Substitutions in a minibinder against a KaiC-like protein

The target is a KaiC-like domain-containing protein from Thermococcaceae.

Target sequence: MLSLGIEAVDNALGGVREGSSILIHEQDPRSMGRELAFMFLKKKLQEDNLIGMFNLSYPLPTLFHLLMKRGVDAESYLRSKNLVIIDTFGSLYGHRVEMEGVQYLKGSLSPEVLSKKYADVVGAHKEEWARLGMFEGRELWGISMNINEYTKIFNESTVLSYFEVSAETRRRHRAYREYPTGTNIWVYVGGPDRVFASLYRRMDYVIRTQSERVGDAIKRYLCILKAPGLWQPITFEYSFGPDGVEFRRID

Starting binder: HVDISDRPELRAYFRWSLEERAEEELVPDFRVTDADVDELADQVIDANLSNILIIGAVDVTFAKLAGML

In silico complex, binder last:
């Protein structure tokens, strides 16, 4: 069982299963679900773990800026090989930055071939990690930010088909059969709801962040909507303070 | 998606998209001028960008205007 880096959530779930899939749905921007994903990435890198980051949303310099703003020197972790970035944004939009540890998808990025191209790049990098003995004593995490970007590029039926093809690729491709599969977080920002419903059915864990305005304040919630053996949702209120993020169970 | 042959529609799309990005990224006091929108429109029209590449151009422009680049 692996830690999500949030004691309150870990106590409620008993951690998450290694090799599982986790959806973080930032329902609205003020709920800052993406902030929790960046904090998770920071913690796992500081603990000397391995992270494959799938960048769909950000120009690479912007991603480095967002990480540095949170105290993550991405270039240092790329040099130590604890971090690998698969730069889908740069691959789709033609914004490539030559840098160690940053990988690009070559050729056509049609939804029919996209999952295999991801798996080929993932397999190549896992082969290097294995050769260097880097899996020993380390967790492997994948973080995709942000899956909703596919809904801006493809129609809904194509996105749903891509999720099915991606699941099949993960079952069959050598990158996931011959090396540690890894535990994967998919970040989904906003909607549409039909795509969320498909993700809900596919993912092992589903976490949603929400906010509400109460007077002049913003209250933030983290809801565990789906987990193995979960009978009803678990809800936390959470806030950002000078000493980090504080969670309080309220259900 | 947007028709790049209709400049008023393209300009409206760019202003809306840049402002939506600012809301999504919680960037306070984000400002986009008519000159910013016209520069992006000129870039897209001059290069005849596909709709996919327009998405990337908007995101890069947003990052520049927001001081994130």
């Amino acid at each position: 069982m692996l830690s999500l880096g949030i004691e309150a959530v870990d106590n409620a779930l008993g951690g998450v299963r290694e090799g599982s899939s986790i959806l973080i749905h930032e329902q609205d921007p003020r709920s800052m679900g993406r902030e929790l994903a960046f904090m998770f990435l920071k913690k796992k890198l500081q603990e000397d773990n391995l992270i494959g980051m799938f960048n769909l949303s950000y120009p690479l310099p912007t991603l480095f800026h967002l990480l540095m703003k949170r105290g993550v020197d991405a270039e240092s972790y790329l040099r130590s090989k604890n971090l690998v970035i698969i730069d889908t944004f740069g691959s789709l939009y033609g914004h490539r930055v030559e840098m160690e540890g940053v990988q690009y998808l070559k050729g056509s990025l049609s939804p029919e071939v996209l999952s295999k191209k991801y798996a080929d790049v993932v397999g190549a990098h896992k082969e290097e990690w294995a050769r260097l003995g880097m899996f020993e004593g380390r967790e492997l995490w994948g973080i995709s930010m942000n899956i909703n970007e596919y809904t801006k590029i493809f129609n809904e039926s194509t996105v749903l088909s891509y999720f099915e093809v991606s699941a099949e690729t993960r079952r069959r491709h050598r990158a996931y059969r011959e090396y540690p599969t890894g535990t994967n977080i998919w970040v989904y920002v906003g909607g549409p709801d039909r795509v969320f419903a498909s993700l809900y059915r596919r993912m092992d864990y589903v976490i949603r962040t929400q906010s509400e305005r109460v007077g002049d304040a913003i209250k933030r919630y983290l809801c565990i909507l789906k987990a193995p053996g979960l009978w009803q949702p678990i809800t936390f209120e959470y806030s950002f303070g000078p000493d980090g993020v504080e969670f309080r169970r309220i259900d | 998606h947007v028709d790049i042959s209709d400049r008023p529609e393209l300009r409206a799309y760019f202003r809306w998209s840049l402002e939506e990005r600012a809301e999504e990224e919680l960037v306070p006091d984000f400002r986009v001028t008519d000159a910013d929108v016209d520069e992006l429109a000129d870039q897209v029209i001059d290069a005849n960008l596909s709709n996919i590449l327009i998405i990337g151009a908007v995101d890069v422009t947003f990052a520049k205007l927001a001081g994130m680049l």

All structures and effects described here come from computation, not from experiment.

Problem: What does Arg21→Glu + Glu23→Gln do in the binder's first helix?

Solution: The pair is predicted to be severely damaging. Arg21 sits near the target's like-charged Lys152, and Glu23 grazes target Pro29. Reversing the charge looks helpful, yet no reliable binding pose emerges, so contacts cannot explain the loss. The starting design remains the current lead.

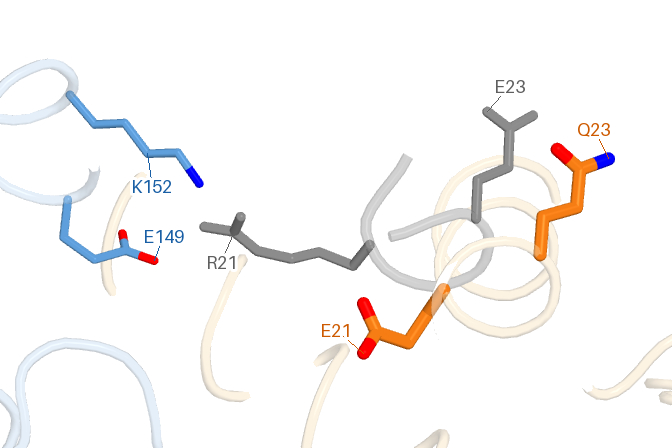
Arg21→Glu + Glu23→Gln, with old side chains gray, new ones orange, and target Glu149 and Lys152 blue. Each close-up shows one of several predicted models, with close polar atoms joined by dashes; the text counts only contacts that most of the models share.

Problem: How does Met68→Tyr fare in the binder's tail?

Solution: It is predicted to be severely damaging. Met68 rests against target Thr62 and His65 and makes a backbone hydrogen bond to Thr62. The tyrosine variant cannot be placed with confidence, perhaps because its rigid ring fits poorly.

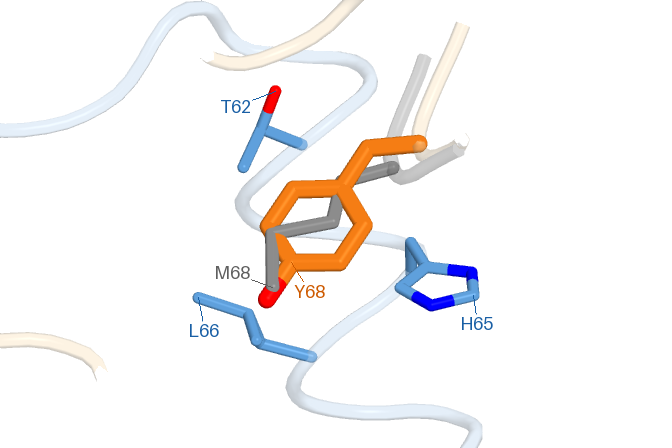
Met68→Tyr beside target Thr62, His65 and Leu66.

Problem: What follows from Ala63→Gly in the third helix?

Solution: This substitution is predicted to be damaging. Alanine packs against target Thr62, which glycine only brushes, and binder Glu24 loses its salt bridge to target Lys152. Removing the methyl group may cost both packing and helix stability.

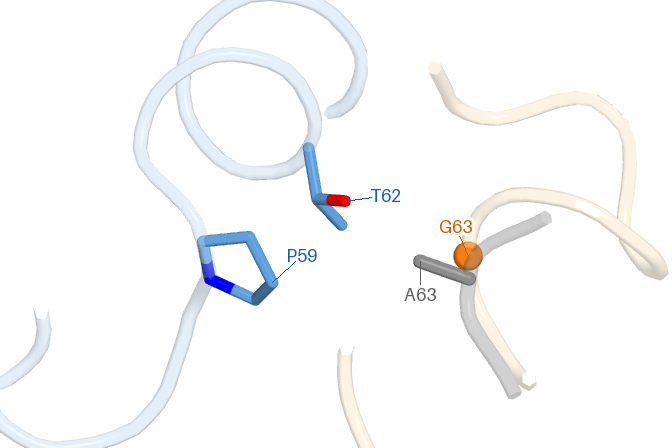
Ala63→Gly near target Pro59 and Thr62.

Problem: What about Leu26→Val + Val60→Leu, in a loop and the third helix?

Solution: Together they are predicted to be severely damaging. Leu26 lies against target Pro29 and Arg30, and Val60 against target Pro59, Phe89 and His95. The variant has no dependable pose. Both positions stay hydrophobic, so shape probably matters at one or both.

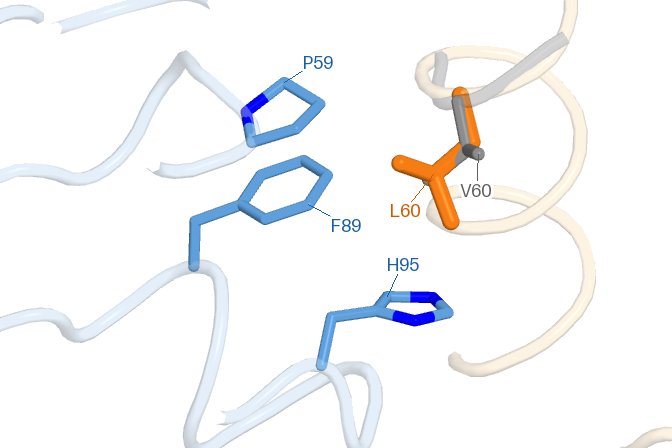
Val60→Leu among target Pro59, Phe89 and His95.

Problem: How does the loop substitution Pro28→Asp perform?

Solution: It is predicted to be advantageous and enters the current lead. Proline makes no lasting target contact, whereas aspartate forms a salt bridge with target Arg30. That charge pair apparently outweighs binder Val60's lost packing against target Pro59.

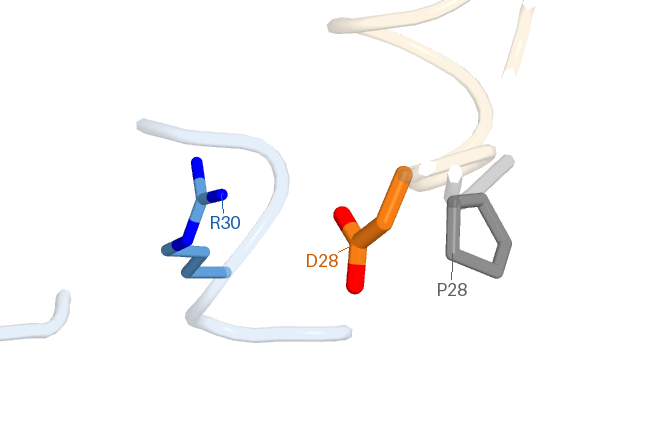
Pro28→Asp with target Arg30.

Problem: What does Asp59→Arg do in the third helix?

Solution: The reversal is predicted to be advantageous and is kept. Both residues touch target Phe89, but aspartate lies near negative target Glu149, with which arginine forms a salt bridge. Relieving that repulsion probably helps, even with positive target Lys152 nearby.

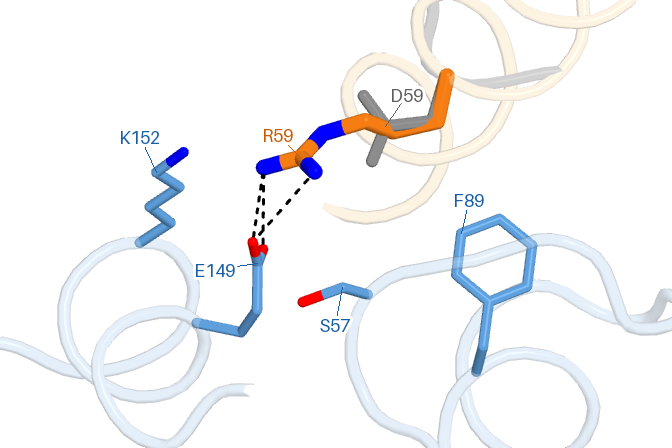
Asp59→Arg amid target Ser57, Phe89, Glu149 and Lys152.

Problem: What comes of Glu24→Lys + Met68→Gln, in the first helix and tail?

Solution: The pair is predicted to be tolerated, leaving the current lead unchanged. Lys24 keeps the backbone hydrogen bond to target Arg34, while leaving target Val189 and approaching target Lys152. Gln68 reproduces methionine's contacts with target Thr62 and His65, suggesting that a flexible, neutral chain can stand in.

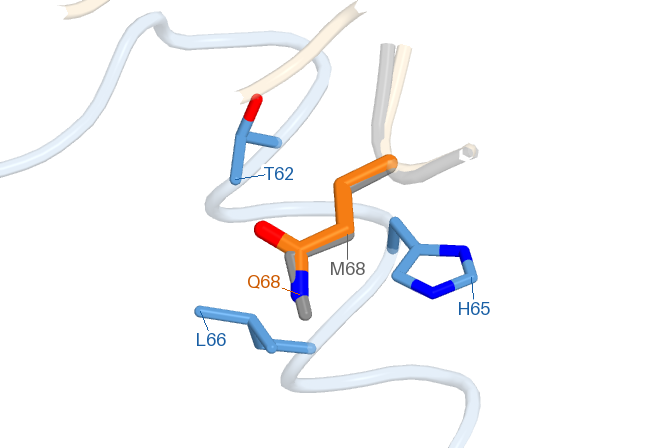
Met68→Gln beside target Thr62, His65 and Leu66.

Problem: How does Ala63→Gln compare?

Solution: It is predicted to be damaging. Glutamine packs against target Pro59 and Thr62, which alanine only grazes in the current lead, but binder Met68 loses target His65. Fitting a polar amide here may cost more than the packing returns.

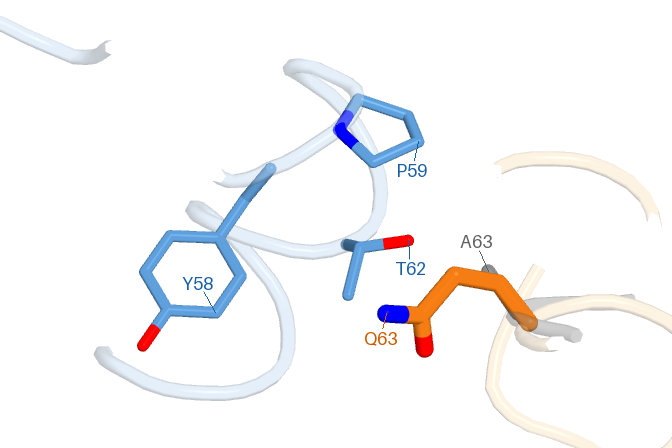
Ala63→Gln near target Tyr58, Pro59 and Thr62.

Problem: What happens with Trp16→Arg + Leu69→Glu, in the first helix and at the chain's end?

Solution: This round is predicted to be advantageous, and both substitutions carry forward. Neither residue at position 16 holds a target contact. Leu69 packs against target Pro59, while Glu69 merely skims target Pro61 and His65. Binder Val60 regains target Pro59 and binder Met68 reaches target Leu66, which may explain the gain, though neither substitution can be credited alone.

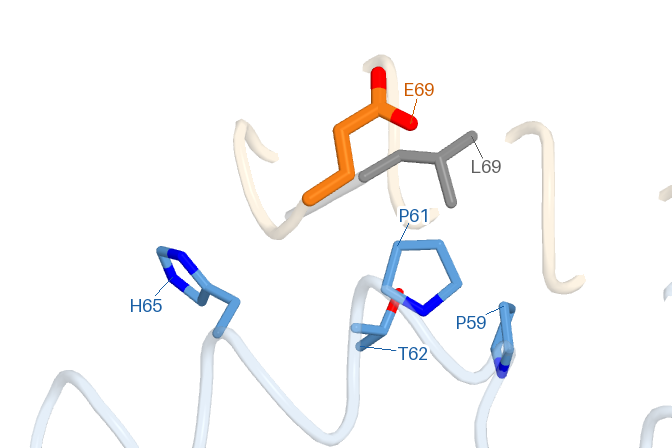
Leu69→Glu with target Pro59, Pro61, Thr62 and His65.

Problem: What is the effect of Gly56→Tyr in the third helix?

Solution: It is predicted to be damaging. Glycine hardly meets target Phe89 and Tyr93. Tyrosine packs against both and against target His95, to which it also hydrogen bonds. Binder Val60, however, loses His95, so the ring may displace better-fitting packing.

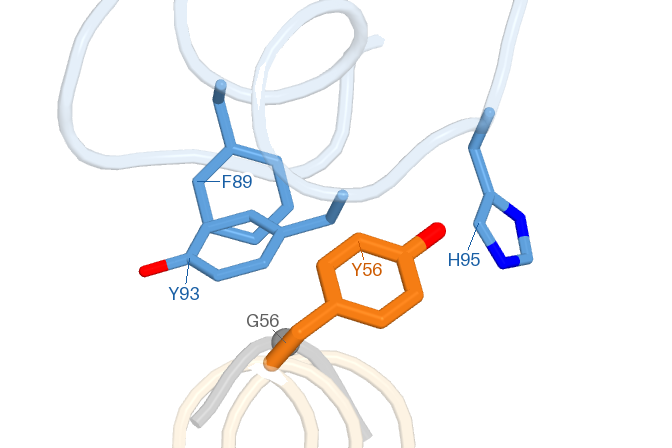
Gly56→Tyr among target Phe89, Tyr93 and His95.

Problem: How does Arg59→Leu fare?

Solution: Leucine is predicted to be tolerated, with no real change, so arginine stays. It retains target Phe89 but gives up the target's Glu149 salt bridge, Ser57 backbone hydrogen bond and Pro59 packing, while escaping repulsion from target Lys152. This suggests that the earlier gain owes much to removing aspartate.

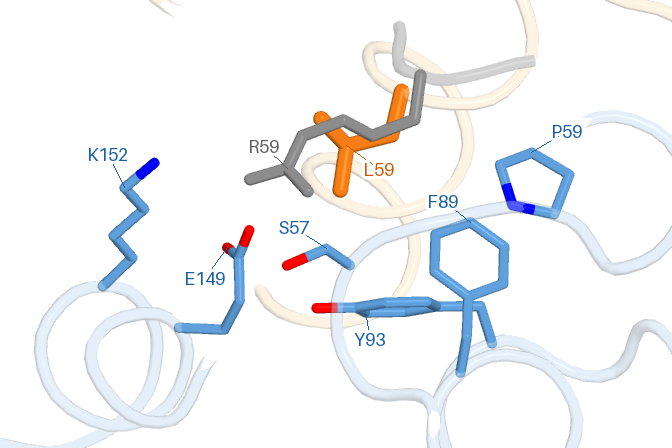
Arg59→Leu amid target Ser57, Pro59, Phe89, Tyr93, Glu149 and Lys152.

Problem: What does Met68→Asn + Glu69→Trp do in the tail?

Solution: The combination is predicted to be damaging. The shorter Asn68 keeps the backbone hydrogen bond and target His65 but no longer packs against target Thr62 or Leu66. Trp69 replaces glutamate's light touch with packing against target Pro59 and Pro61. Either substitution could be responsible.

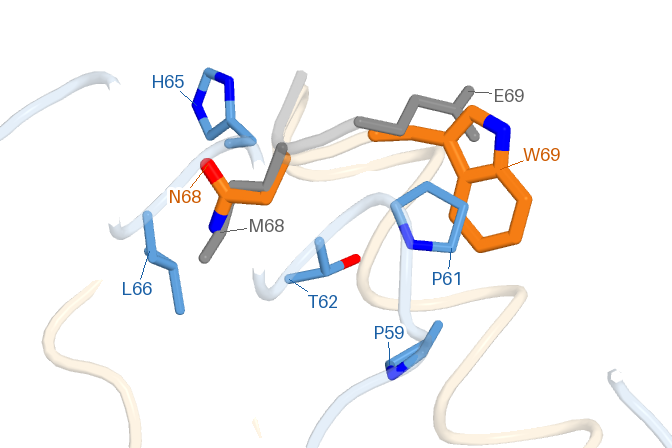
Met68→Asn + Glu69→Trp with target Pro59, Pro61, Thr62, His65 and Leu66.

Problem: And Met68→Leu by itself?

Solution: It is predicted to be tolerated, and the current lead keeps methionine. Leucine retains the backbone hydrogen bond to target Thr62 and packing against target His65. It loses packing against target Thr62 and Leu66, which therefore seems dispensable.

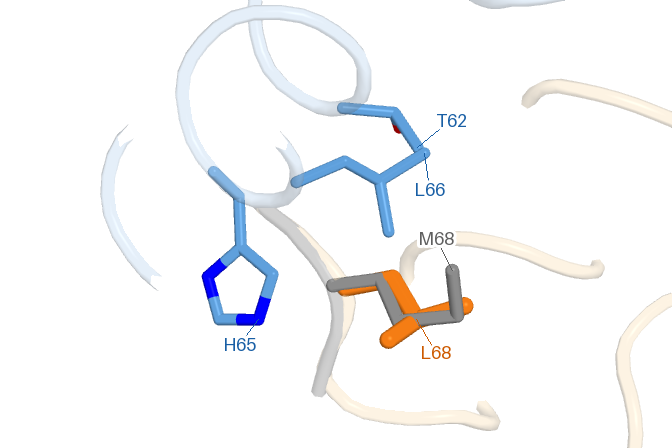
Met68→Leu beside target Thr62, His65 and Leu66.

Problem: What results from Arg21→His + Ala63→Ser?

Solution: This round is predicted to be tolerated but is not adopted. His21 sheds arginine's repulsion from target Lys152, and Ser63 turns a slight touch on target Thr62 into packing and a hydrogen bond. Binder Arg59 loses its salt bridge to target Glu149, so gains and losses may cancel.

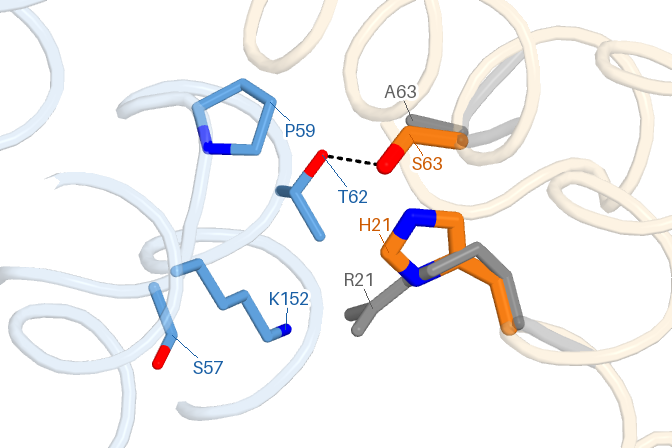
Arg21→His + Ala63→Ser with target Ser57, Pro59, Thr62 and Lys152.

Problem: How does Phe14→Leu + Glu24→Ile perform in the first helix?

Solution: The pair is predicted to be advantageous and joins the current lead. Position 14 has no stable target contact before or after. Ile24 loses packing against target Val189 but keeps the backbone hydrogen bond to target Arg34, and binder Arg21 no longer sits close to target Lys152. Less repulsion may help, but the two substitutions cannot be separated.

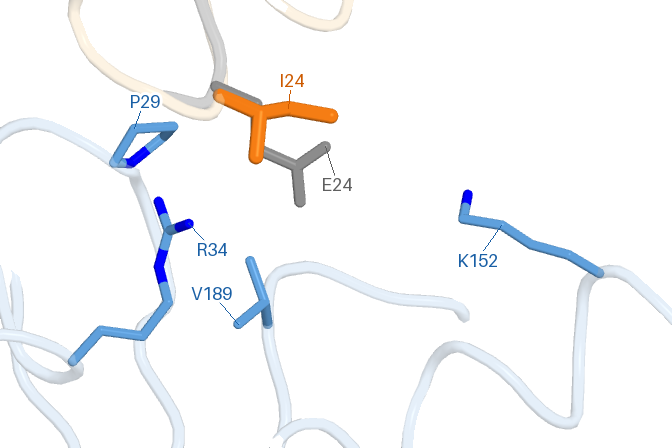
Glu24→Ile near target Pro29, Arg34, Lys152 and Val189.

Problem: What does Met68→Lys do?

Solution: Lysine is predicted to be damaging. Methionine's contacts with target Thr62, His65 and Leu66 all disappear, including the backbone hydrogen bond. A positive charge seems ill suited to this partly hydrophobic patch.

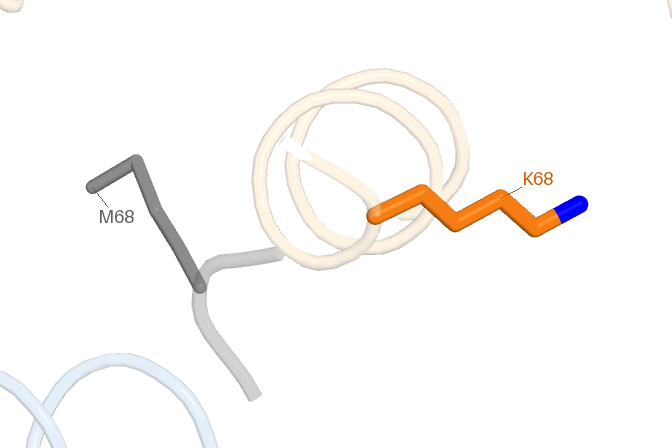
Met68→Lys, with the old binder laid onto the new pose and no target residue near enough to draw.

Problem: What is the effect of Ala63→Met?

Solution: Methionine is predicted to be tolerated, and alanine stays. Where alanine brushes target Thr62, methionine packs against it and target Pro59, but binder Met68 loses packing against target Thr62 and His65. The trade appears even, so size alone is unlikely to explain glutamine's result here.

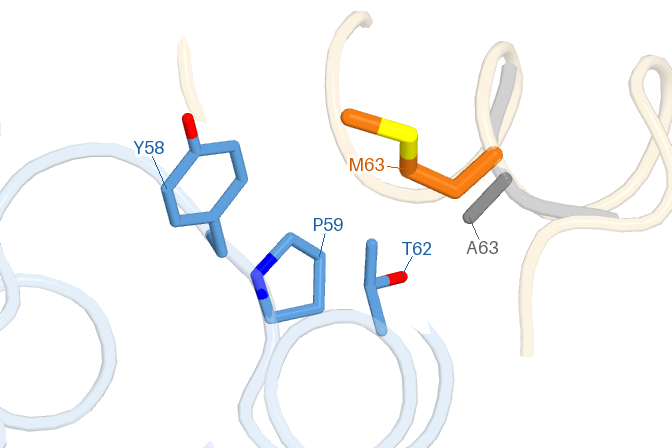
Ala63→Met near target Tyr58, Pro59 and Thr62.

The best design carries Phe14→Leu + Trp16→Arg + Glu24→Ile + Pro28→Asp + Asp59→Arg + Leu69→Glu. The set is predicted to be strongly advantageous over the start, with a confidently modelled interface.

Final binder: HVDISDRPELRAYLRRSLEERAEIELVDDFRVTDADVDELADQVIDANLSNILIIGAVRVTFAKLAGME

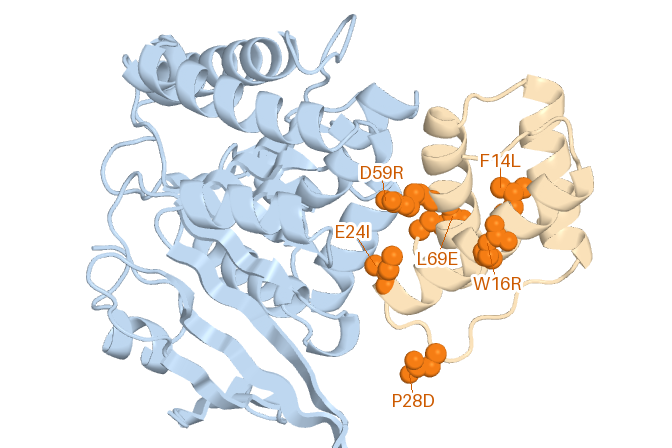
The final complex, with the target pale blue, the binder pale orange and side chains that differ from the start as orange spheres.

The predictions favor a hydrophobic face on the binder's third helix: Ile52, Leu53 and Ile55 against target Tyr93, and Val60 against target Pro59 and His95. Binder position 59 suits arginine or leucine over target Phe89, rather than an acid beside target Glu149. A second patch pairs binder Glu25 and Asp28 with target Arg34 and Arg30 respectively, with binder Leu26 packed alongside. Position 24 bonds through its backbone and accepts varied side chains.

In the binder's tail, the predictions favor an uncharged, non-aromatic residue at 68, such as methionine or leucine, that holds target Thr62 and His65. Position 63 accepts alanine, methionine and probably serine. The models disfavor tyrosine at 56, glycine or glutamine at 63, tyrosine or lysine at 68, and the pairs Arg21→Glu + Glu23→Gln, Leu26→Val + Val60→Leu and Met68→Asn + Glu69→Trp. Added contacts offer little predicted benefit when bulky side chains displace their neighbors' packing.